# Side-chain swaps in a nanobody against a DUF2188 protein

The target, a DUF2188 domain-containing protein from Methylocystaceae: MAIETIHIVLTWSADKRGKLRAETPMKFNTAAEAKSRAERAESRFAGVVALSQGYDVDTEQADENPVVLFRAGRTPAEFDD

The starting nanobody: EVQLVESGGRLVRTGGSLRLSCAASGFTFRGAIIGWFRQAPGKEREVVAAIIVAGSLAWHADFVKGRFTISRDNAKNTVYLQMNSLKPEDTAVYYCAAFLLLHGSPDGDGIYWGQGTQVTVSS

Co-folded model of the target and the binder:
Amino acid sequence: MAIETIHIVLTWSADKRGKLRAETPMKFNTAAEAKSRAERAESRFAGVVALSQGYDVDTEQADENPVVLFRAGRTPAEFDD
Amino acid sequence: EVQLVESGGRLVRTGGSLRLSCAASGFTFRGAIIGWFRQAPGKEREVVAAIIVAGSLAWHADFVKGRFTISRDNAKNTVYLQMNSLKPEDTAVYYCAAFLLLHGSPDGDGIYWGQGTQVTVSS
Repeated sequence: MAIETIHIVLTWSADKRGKLRAETPMKFNTAAEAKSRAERAESRFAGVVALSQGYDVDTEQADENPVVLFRAGRTPAEFDD
Repeated sequence: EVQLVESGGRLVRTGGSLRLSCAASGFTFRGAIIGWFRQAPGKEREVVAAIIVAGSLAWHADFVKGRFTISRDNAKNTVYLQMNSLKPEDTAVYYCAAFLLLHGSPDGDGIYWGQGTQVTVSS
């Protein structure tokens, strides 16, 4: 079993009509870096999410749902519980 | 060598449908985030939809919600964008991109782009 993990930050801006516009995703080396970047980005964007996704390279299957490291503001419904 | 090859872009009429494909090679497909972007003349490149390939979590821009769907086929190392109810405003070059880096760099380190495929929606 060999687990590889990716850590990402997603941000959304609001346009003049208040609609959400996704920004380019960012990848990070560690969960801590992704979480910290999302925390710092909260005040500059309408919404932010930091998450980690693991997957087993030997079986080529995702082992688990993504882990949400930080979430704030307005995010798309796909990220609702 | 990392390669992303988009296909499927063409001229379609308003209200039509189109499926774009992004064939990926040269990297571990399930370790990627893959997204569709578009750029219309005179506009900045914008996110259309993206998917975490290892799972099934995907998200779509508000301007395409309900009309476009991102999906993947792990057996073919391919990501798709199904585009329905097309409007002239959807006319753009569509790019797929893979995010493979282990660190976040806003200047694009570890972001790999395809060459793009033109979608034109006529009135």

The site lies mostly on the target's strands. In the binder's CDR2, Trp59 rests on target Leu10, Trp12 and the helical Phe79. CDR1 pairs Arg30 with target Glu60, while CDR3 lays Phe99 against the target loop at Thr24 and Pro25.

Numbering is sequential along each chain, not by an antibody scheme. All structures and binding effects are computed and await experimental confirmation.

## L57M/W59V

This mutant is predicted to bind less avidly than the starting design, which remains the incumbent. Binder Leu57 and Trp59 together cover target Leu10, Trp12, Pro66 and Phe79, but the mutant cannot be placed reliably. Valine may be too small for this hydrophobic patch, though neither swap is tested alone.

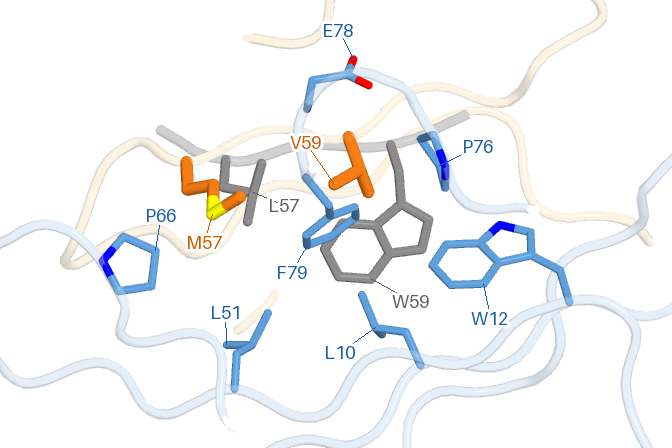
W59V/L57M near target Leu10, Trp12, Pro66 and Phe79, with old side chains gray, new ones orange and target residues blue. The close-ups each come from a single predicted structure, whose polar contacts are dashed; the text goes by what most predictions agree on, which may be fewer bonds.

## L102I/H103P

With L102I/H103P, predicted binding improves, and both swaps carry forward. Binder Ile102 gains a glancing contact with target Lys27, while position 103 gives one up and Leu101 loses its backbone hydrogen bond to that lysine. These contacts do not explain the gain.

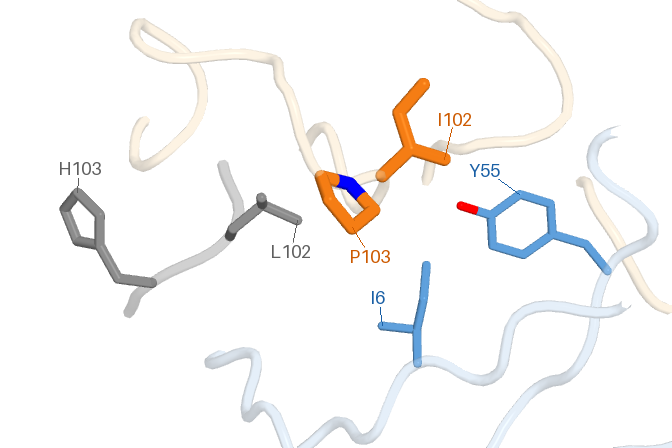
L102I/H103P near target Ile6 and Tyr55, with the old binder laid onto the new pose.

## R30S/F99L/L101D

The computed outcome of R30S/F99L/L101D is a large loss of binding. In the incumbent, Arg30 forms a salt bridge with target Asp63, Phe99 covers target Thr24 and Pro25, and Leu101 grazes target Lys27. No dependable pose emerges for the mutant, perhaps because it sheds a charge pair and nonpolar surface together.

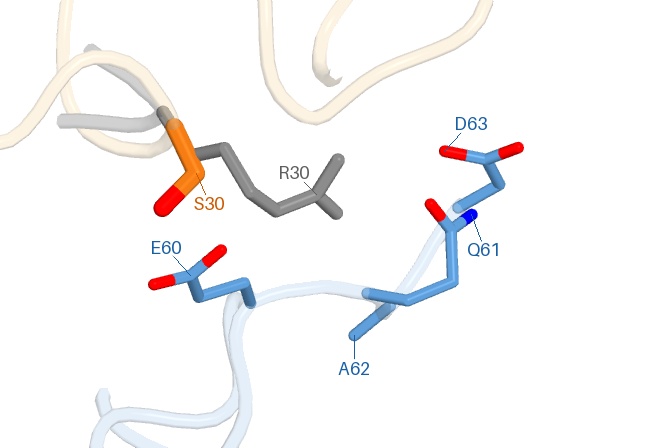
R30S laid onto the earlier pose, beside target Glu60 through Asp63.

## I102L/D109N

Against the incumbent, I102L/D109N is predicted to be stronger, and takes its place. The restored Leu102 makes no persistent contact. Where binder Asp109 only brushes target Lys27, Asn109 hydrogen-bonds to its backbone and lies against target Met26. An amide can donate a hydrogen bond that a carboxylate cannot, a plausible advantage, although the swaps are not separated.

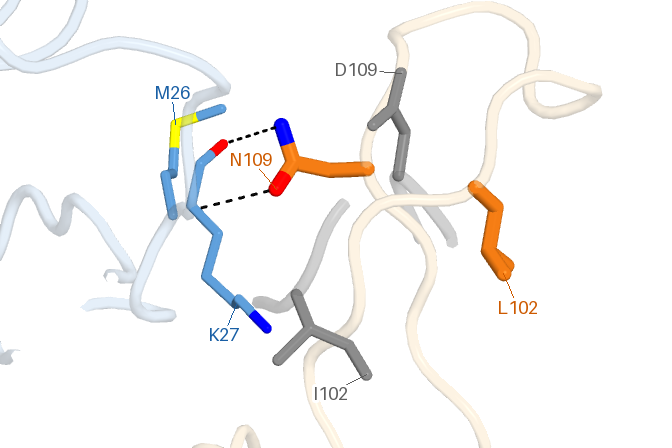
D109N/I102L with target Met26 and Lys27, the old binder laid onto the new pose.

## F99L/G108D

As a result of F99L/G108D, modelled affinity decreases. Binder Leu99 keeps target Pro25 but loses Thr24, and position 108 stays out of steady contact. Reduced coverage of the loop may matter in this pose, as may replacing a flexible glycine.

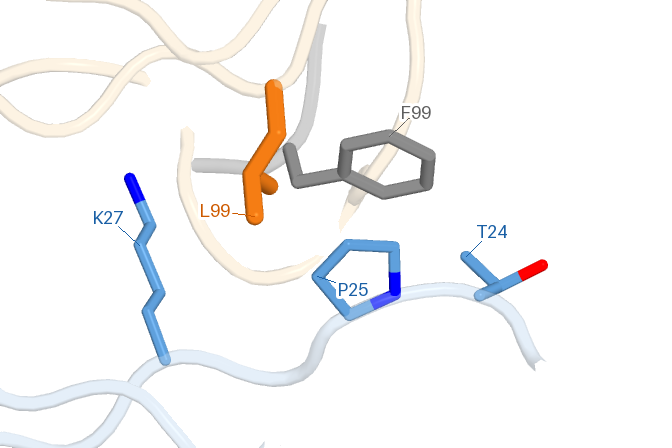
F99L beside target Thr24, Pro25 and Lys27.

## T28L/R30M/W59I

This mutant is expected to bind less tightly than the incumbent. Binder position 28 still only skims target Tyr55. Met30 retains packing against target Tyr55 and Glu60, but lacks arginine's salt bridge to Asp63 and hydrogen bond to the Thr59 backbone. Binder Ile59 no longer reaches target Trp12. Nonpolar character alone seems a poor substitute for charge or a broad ring.

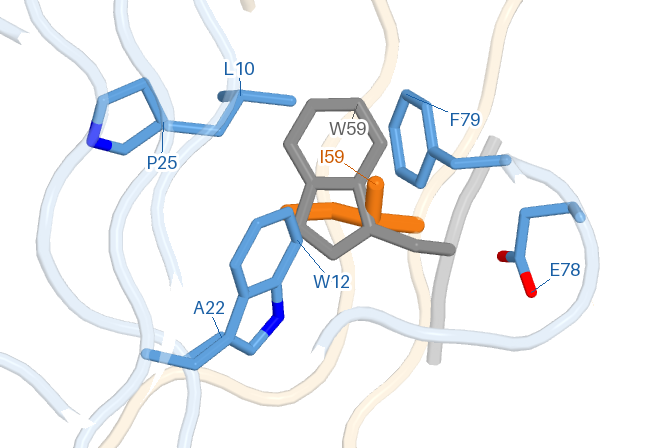
W59I among target Leu10, Trp12 and Phe79.

## A54P/L102G

With A54P/L102G, predicted binding deteriorates sharply. The pose shifts, and binder position 54 leaves target Gln53 and Tyr55 for Ala62. Gly102 gains a backbone hydrogen bond to target Lys27, but CDR1 loses its bonds to target Thr59 and Lys27. Proline restricts a backbone and glycine loosens it, so either could reshape its loop.

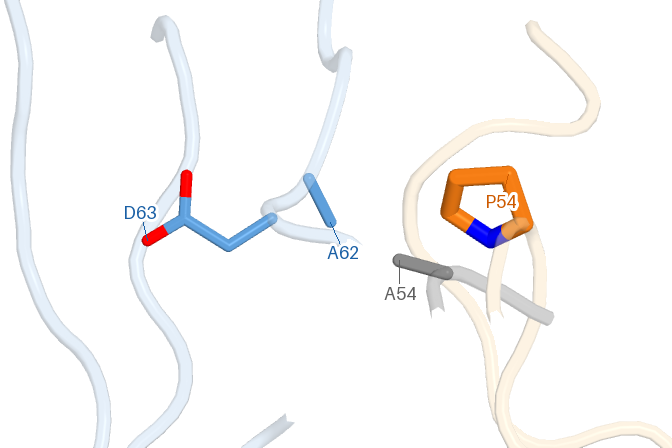
A54P near target Ala62 and Asp63, with the old binder laid onto the new pose.

## G31K/F99L

The outcome of G31K/F99L is a steep fall in predicted binding. Binder Lys31 keeps the backbone bond to target Lys27, adding a salt bridge to Glu4 and packing against Tyr55. Leu99 trades target Thr24 for Met26 and Lys27. Elsewhere, Arg30 loses its bond to target Thr59 and Leu101 leaves target Phe28. This mixed exchange does not readily explain so large a fall.

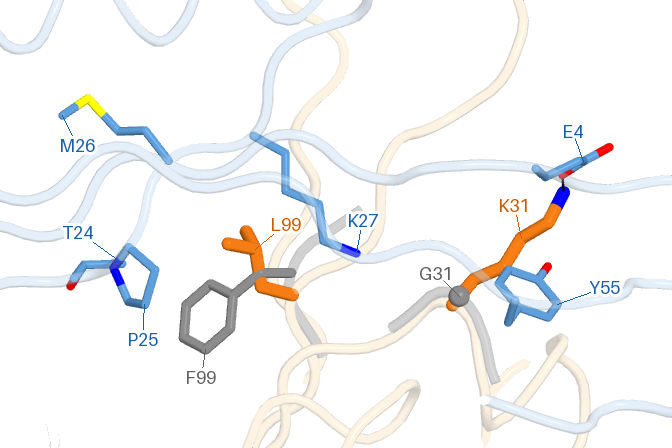
F99L/G31K with target Glu4, Thr24 through Lys27, and Tyr55.

## I52T/G55L/N109W

Compared with the incumbent, I52T/G55L/N109W is computed to be far weaker. Its placement is uncertain, but every swap disturbs a working residue. Binder Ile52 contacts target Ile8, Leu51 and Gln53; the Gly55 backbone bonds to target Asp63; and Asn109 bonds to the target backbone at Lys27. Threonine offers less nonpolar surface, while leucine and tryptophan may crowd their sites.

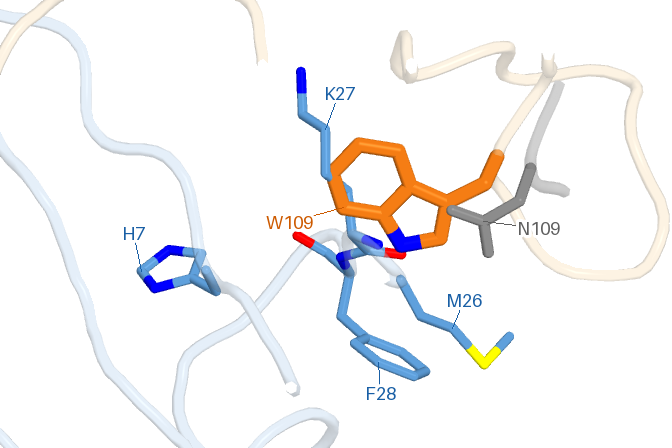
N109W laid onto the earlier pose, near target His7, Met26, Lys27 and Phe28.

## A54V/G55N/P103K

As a result of A54V/G55N/P103K, predicted affinity increases, giving a new incumbent. In a shifted pose, binder Val54 keeps target Tyr55 and exchanges Gln53 for Gln61 and Ala62. Binder Asn55 packs and hydrogen-bonds with target Gln53, replacing glycine's bond to Asp63. Unlike the proline, Lys103 engages target Glu4, through packing and a backbone hydrogen bond.

Binder Arg30 now bonds to the backbone of target Glu60, and Phe99 lies over target Pro25, Met26 and Lys27. The gain may belong to this whole rearrangement.

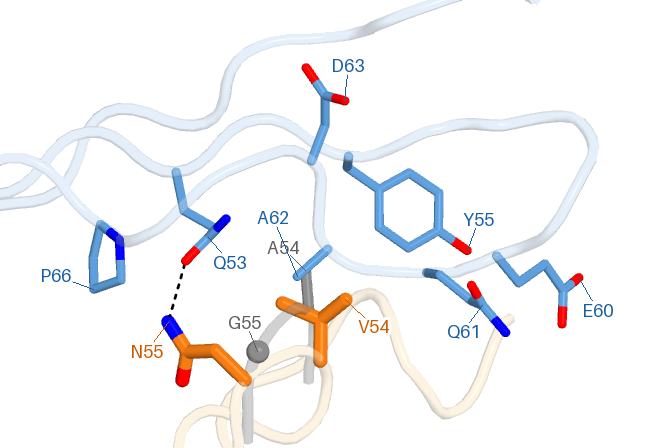
A54V/G55N among target Gln53, Tyr55, Gln61 and Ala62.

## F99L/I111L

The F99L/I111L mutant is predicted to bind more avidly than the incumbent, and replaces it. Both positions keep their target partners: Pro25, Met26 and Lys27 for Leu99, and Thr24 for Leu111. Elsewhere, binder Ile33 meets target Ile8, Phe37 meets target Thr24, and Asp62 pairs backbones with target Leu20.

The earlier mutants carrying F99L all lose, so leucine's value may depend on the shifted pose or on its companion swaps.

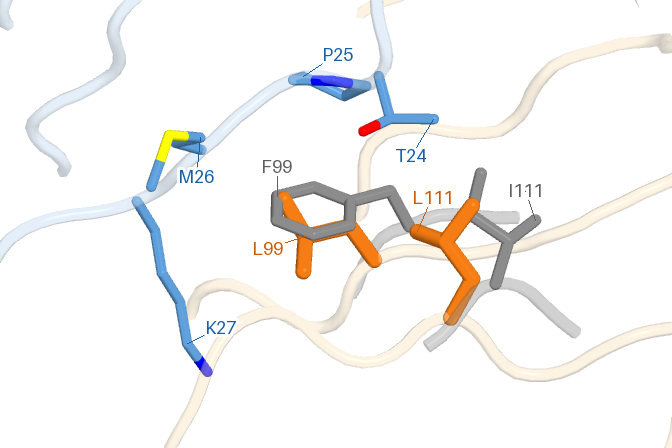
F99L/I111L along target Thr24 through Lys27.

## L101N/K103R

With L101N/K103R, modelled binding deteriorates greatly. Binder Leu101 lies against target Ile6, Ile8 and Lys27; asparagine keeps only Ile6 of these and hydrogen-bonds to Glu4. Arg103 loses lysine's hold on target Glu4. A polar amide probably suits the isoleucine surface poorly, though its effect is not isolated.

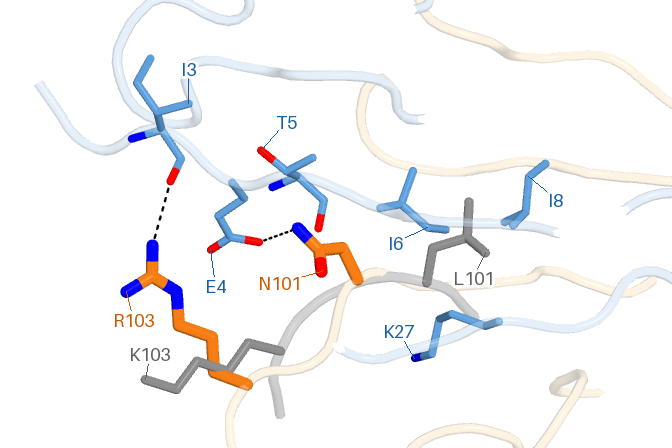
L101N/K103R near target Glu4, Ile6, Ile8 and Lys27.

## L100P/G108D

The expected outcome of L100P/G108D is no real change in binding, so the incumbent stays. Binder Pro100 preserves the backbone hydrogen bond to target Lys27, which apparently does not need leucine's side chain. Position 108 still grazes that lysine, and binder Ser105 adds a bond to it without evident benefit.

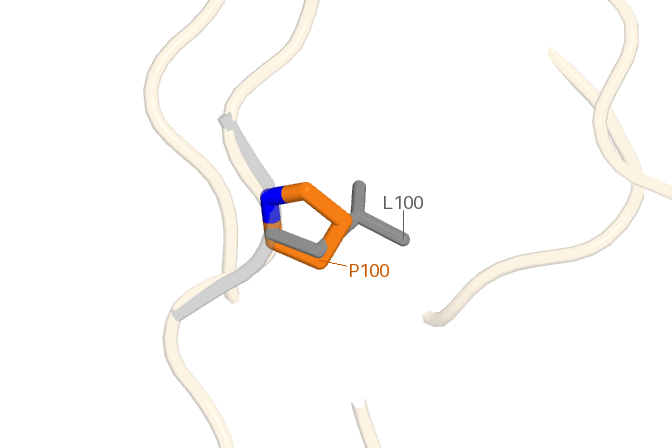
L100P, with no target residue close enough to draw.

## L101I/P106D

Against the incumbent, L101I/P106D is predicted to be weaker. Binder Ile101 keeps target Ile6 and Lys27 but misses Ile8, suggesting that branching matters as well as hydrophobicity. Asp106 loses proline's backbone bond to target Lys27, although Gly108 gains one. Binder Phe37 also parts from target Thr24, and either swap could be responsible.

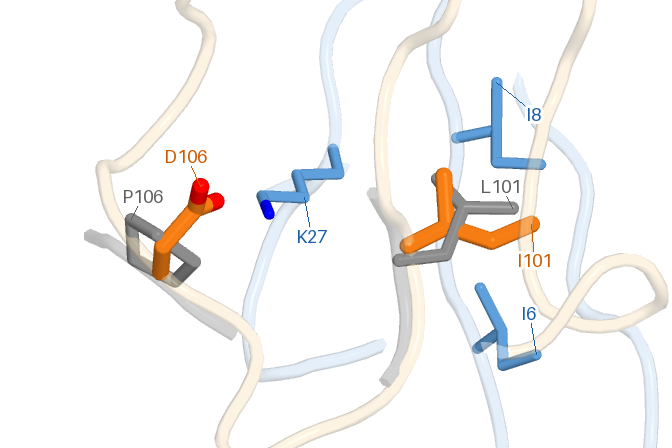
L101I/P106D with target Ile6, Ile8 and Lys27.

## R30K/L101Y

As a result of R30K/L101Y, computed affinity drops steeply. Binder Lys30 retains the charge but loses arginine's packing, salt bridge and hydrogen bond with target Glu60, merely brushing Ala62. The pose shifts, and Tyr101 sits against target Glu4 and Tyr55 instead of Ile6, Ile8 and Lys27. Both the missing guanidinium group and the bulkier ring may contribute.

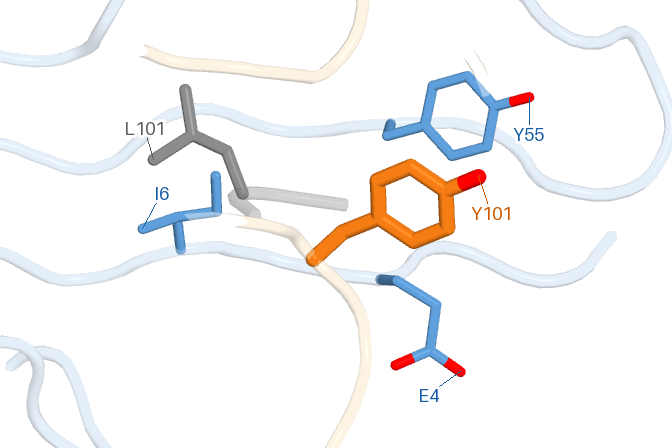
L101Y near target Glu4, Ile6 and Tyr55, with the old binder laid onto the new pose.

## K103R/P106N/G108D

This mutant is expected to bind about as well as the incumbent, and is not kept. Binder Arg103 and Asn106 preserve the backbone bonds to target Glu4 and Lys27 respectively, while position 108 loses its faint contact. Tolerance of K103R here points to L101N as the likelier cause of their earlier joint loss.

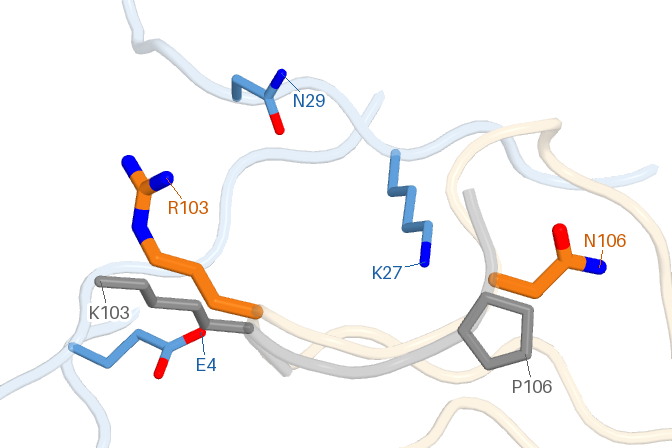
K103R/P106N near target Glu4, Lys27 and Asn29.

## K103N/N109W

With K103N/N109W, predicted binding deteriorates severely. The incumbent's Lys103 holds target Glu4, and its Asn109 fits against target Met26 and Lys27; the mutant yields no trustworthy pose. Both mutants containing N109W behave this way, suggesting that an indole cannot replace the small amide, though neither isolates the swap.

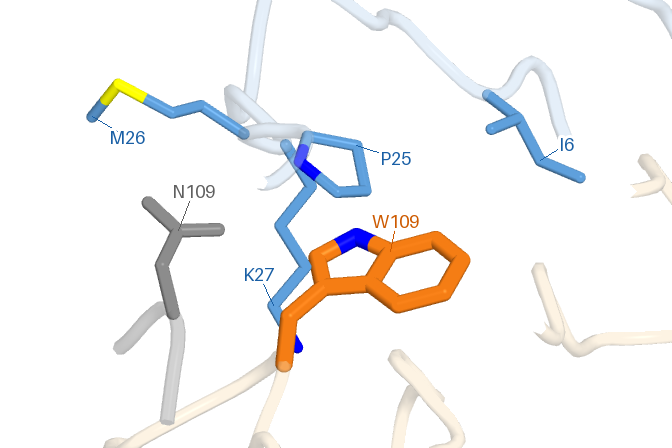
N109W laid onto the earlier pose, near target Ile6, Pro25, Met26 and Lys27.

## What the target asks of a binder

The best design is the incumbent established by F99L/I111L. It differs from the start by A54V/G55N/F99L/H103K/D109N/I111L and is predicted to bind far better, with a confidently modelled interface.

Its sequence: EVQLVESGGRLVRTGGSLRLSCAASGFTFRGAIIGWFRQAPGKEREVVAAIIVVNSLAWHADFVKGRFTISRDNAKNTVYLQMNSLKPEDTAVYYCAALLLLKGSPDGNGLYWGQGTQVTVSS

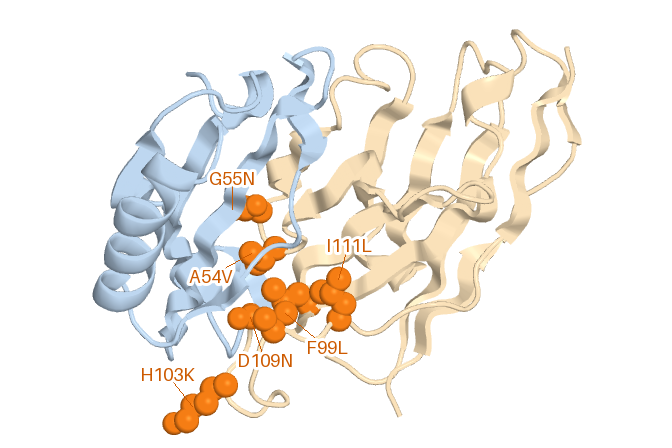
The final complex, with the target pale blue, the binder pale orange and side chains that differ from the start as orange spheres.

The predictions favor nonpolar side chains of particular shapes: binder Trp59 over target Leu10, Trp12 and Phe79, Leu101 on target Ile6 and Ile8, and Ile33 and Ile52 also against target Ile8. In the final pose, Val54 suits the surface around target Tyr55, and Leu99 and Leu111 suit the target stretch from Thr24 to Lys27.

Around this packing, they favor Arg30 at target Glu60, Asn55 at target Gln53 and Asn109 at the backbone of target Lys27. Binder positions 100, 103 and 106 bond through their backbones and accept some substitutions when those bonds survive.

They disfavor mutants that shrink Trp59, replace Arg30, put proline at 54 or tryptophan at 109, or make position 101 polar, aromatic or differently branched. Each preference is inferred from swaps made in combination and, as F99L illustrates, may change with the surrounding design.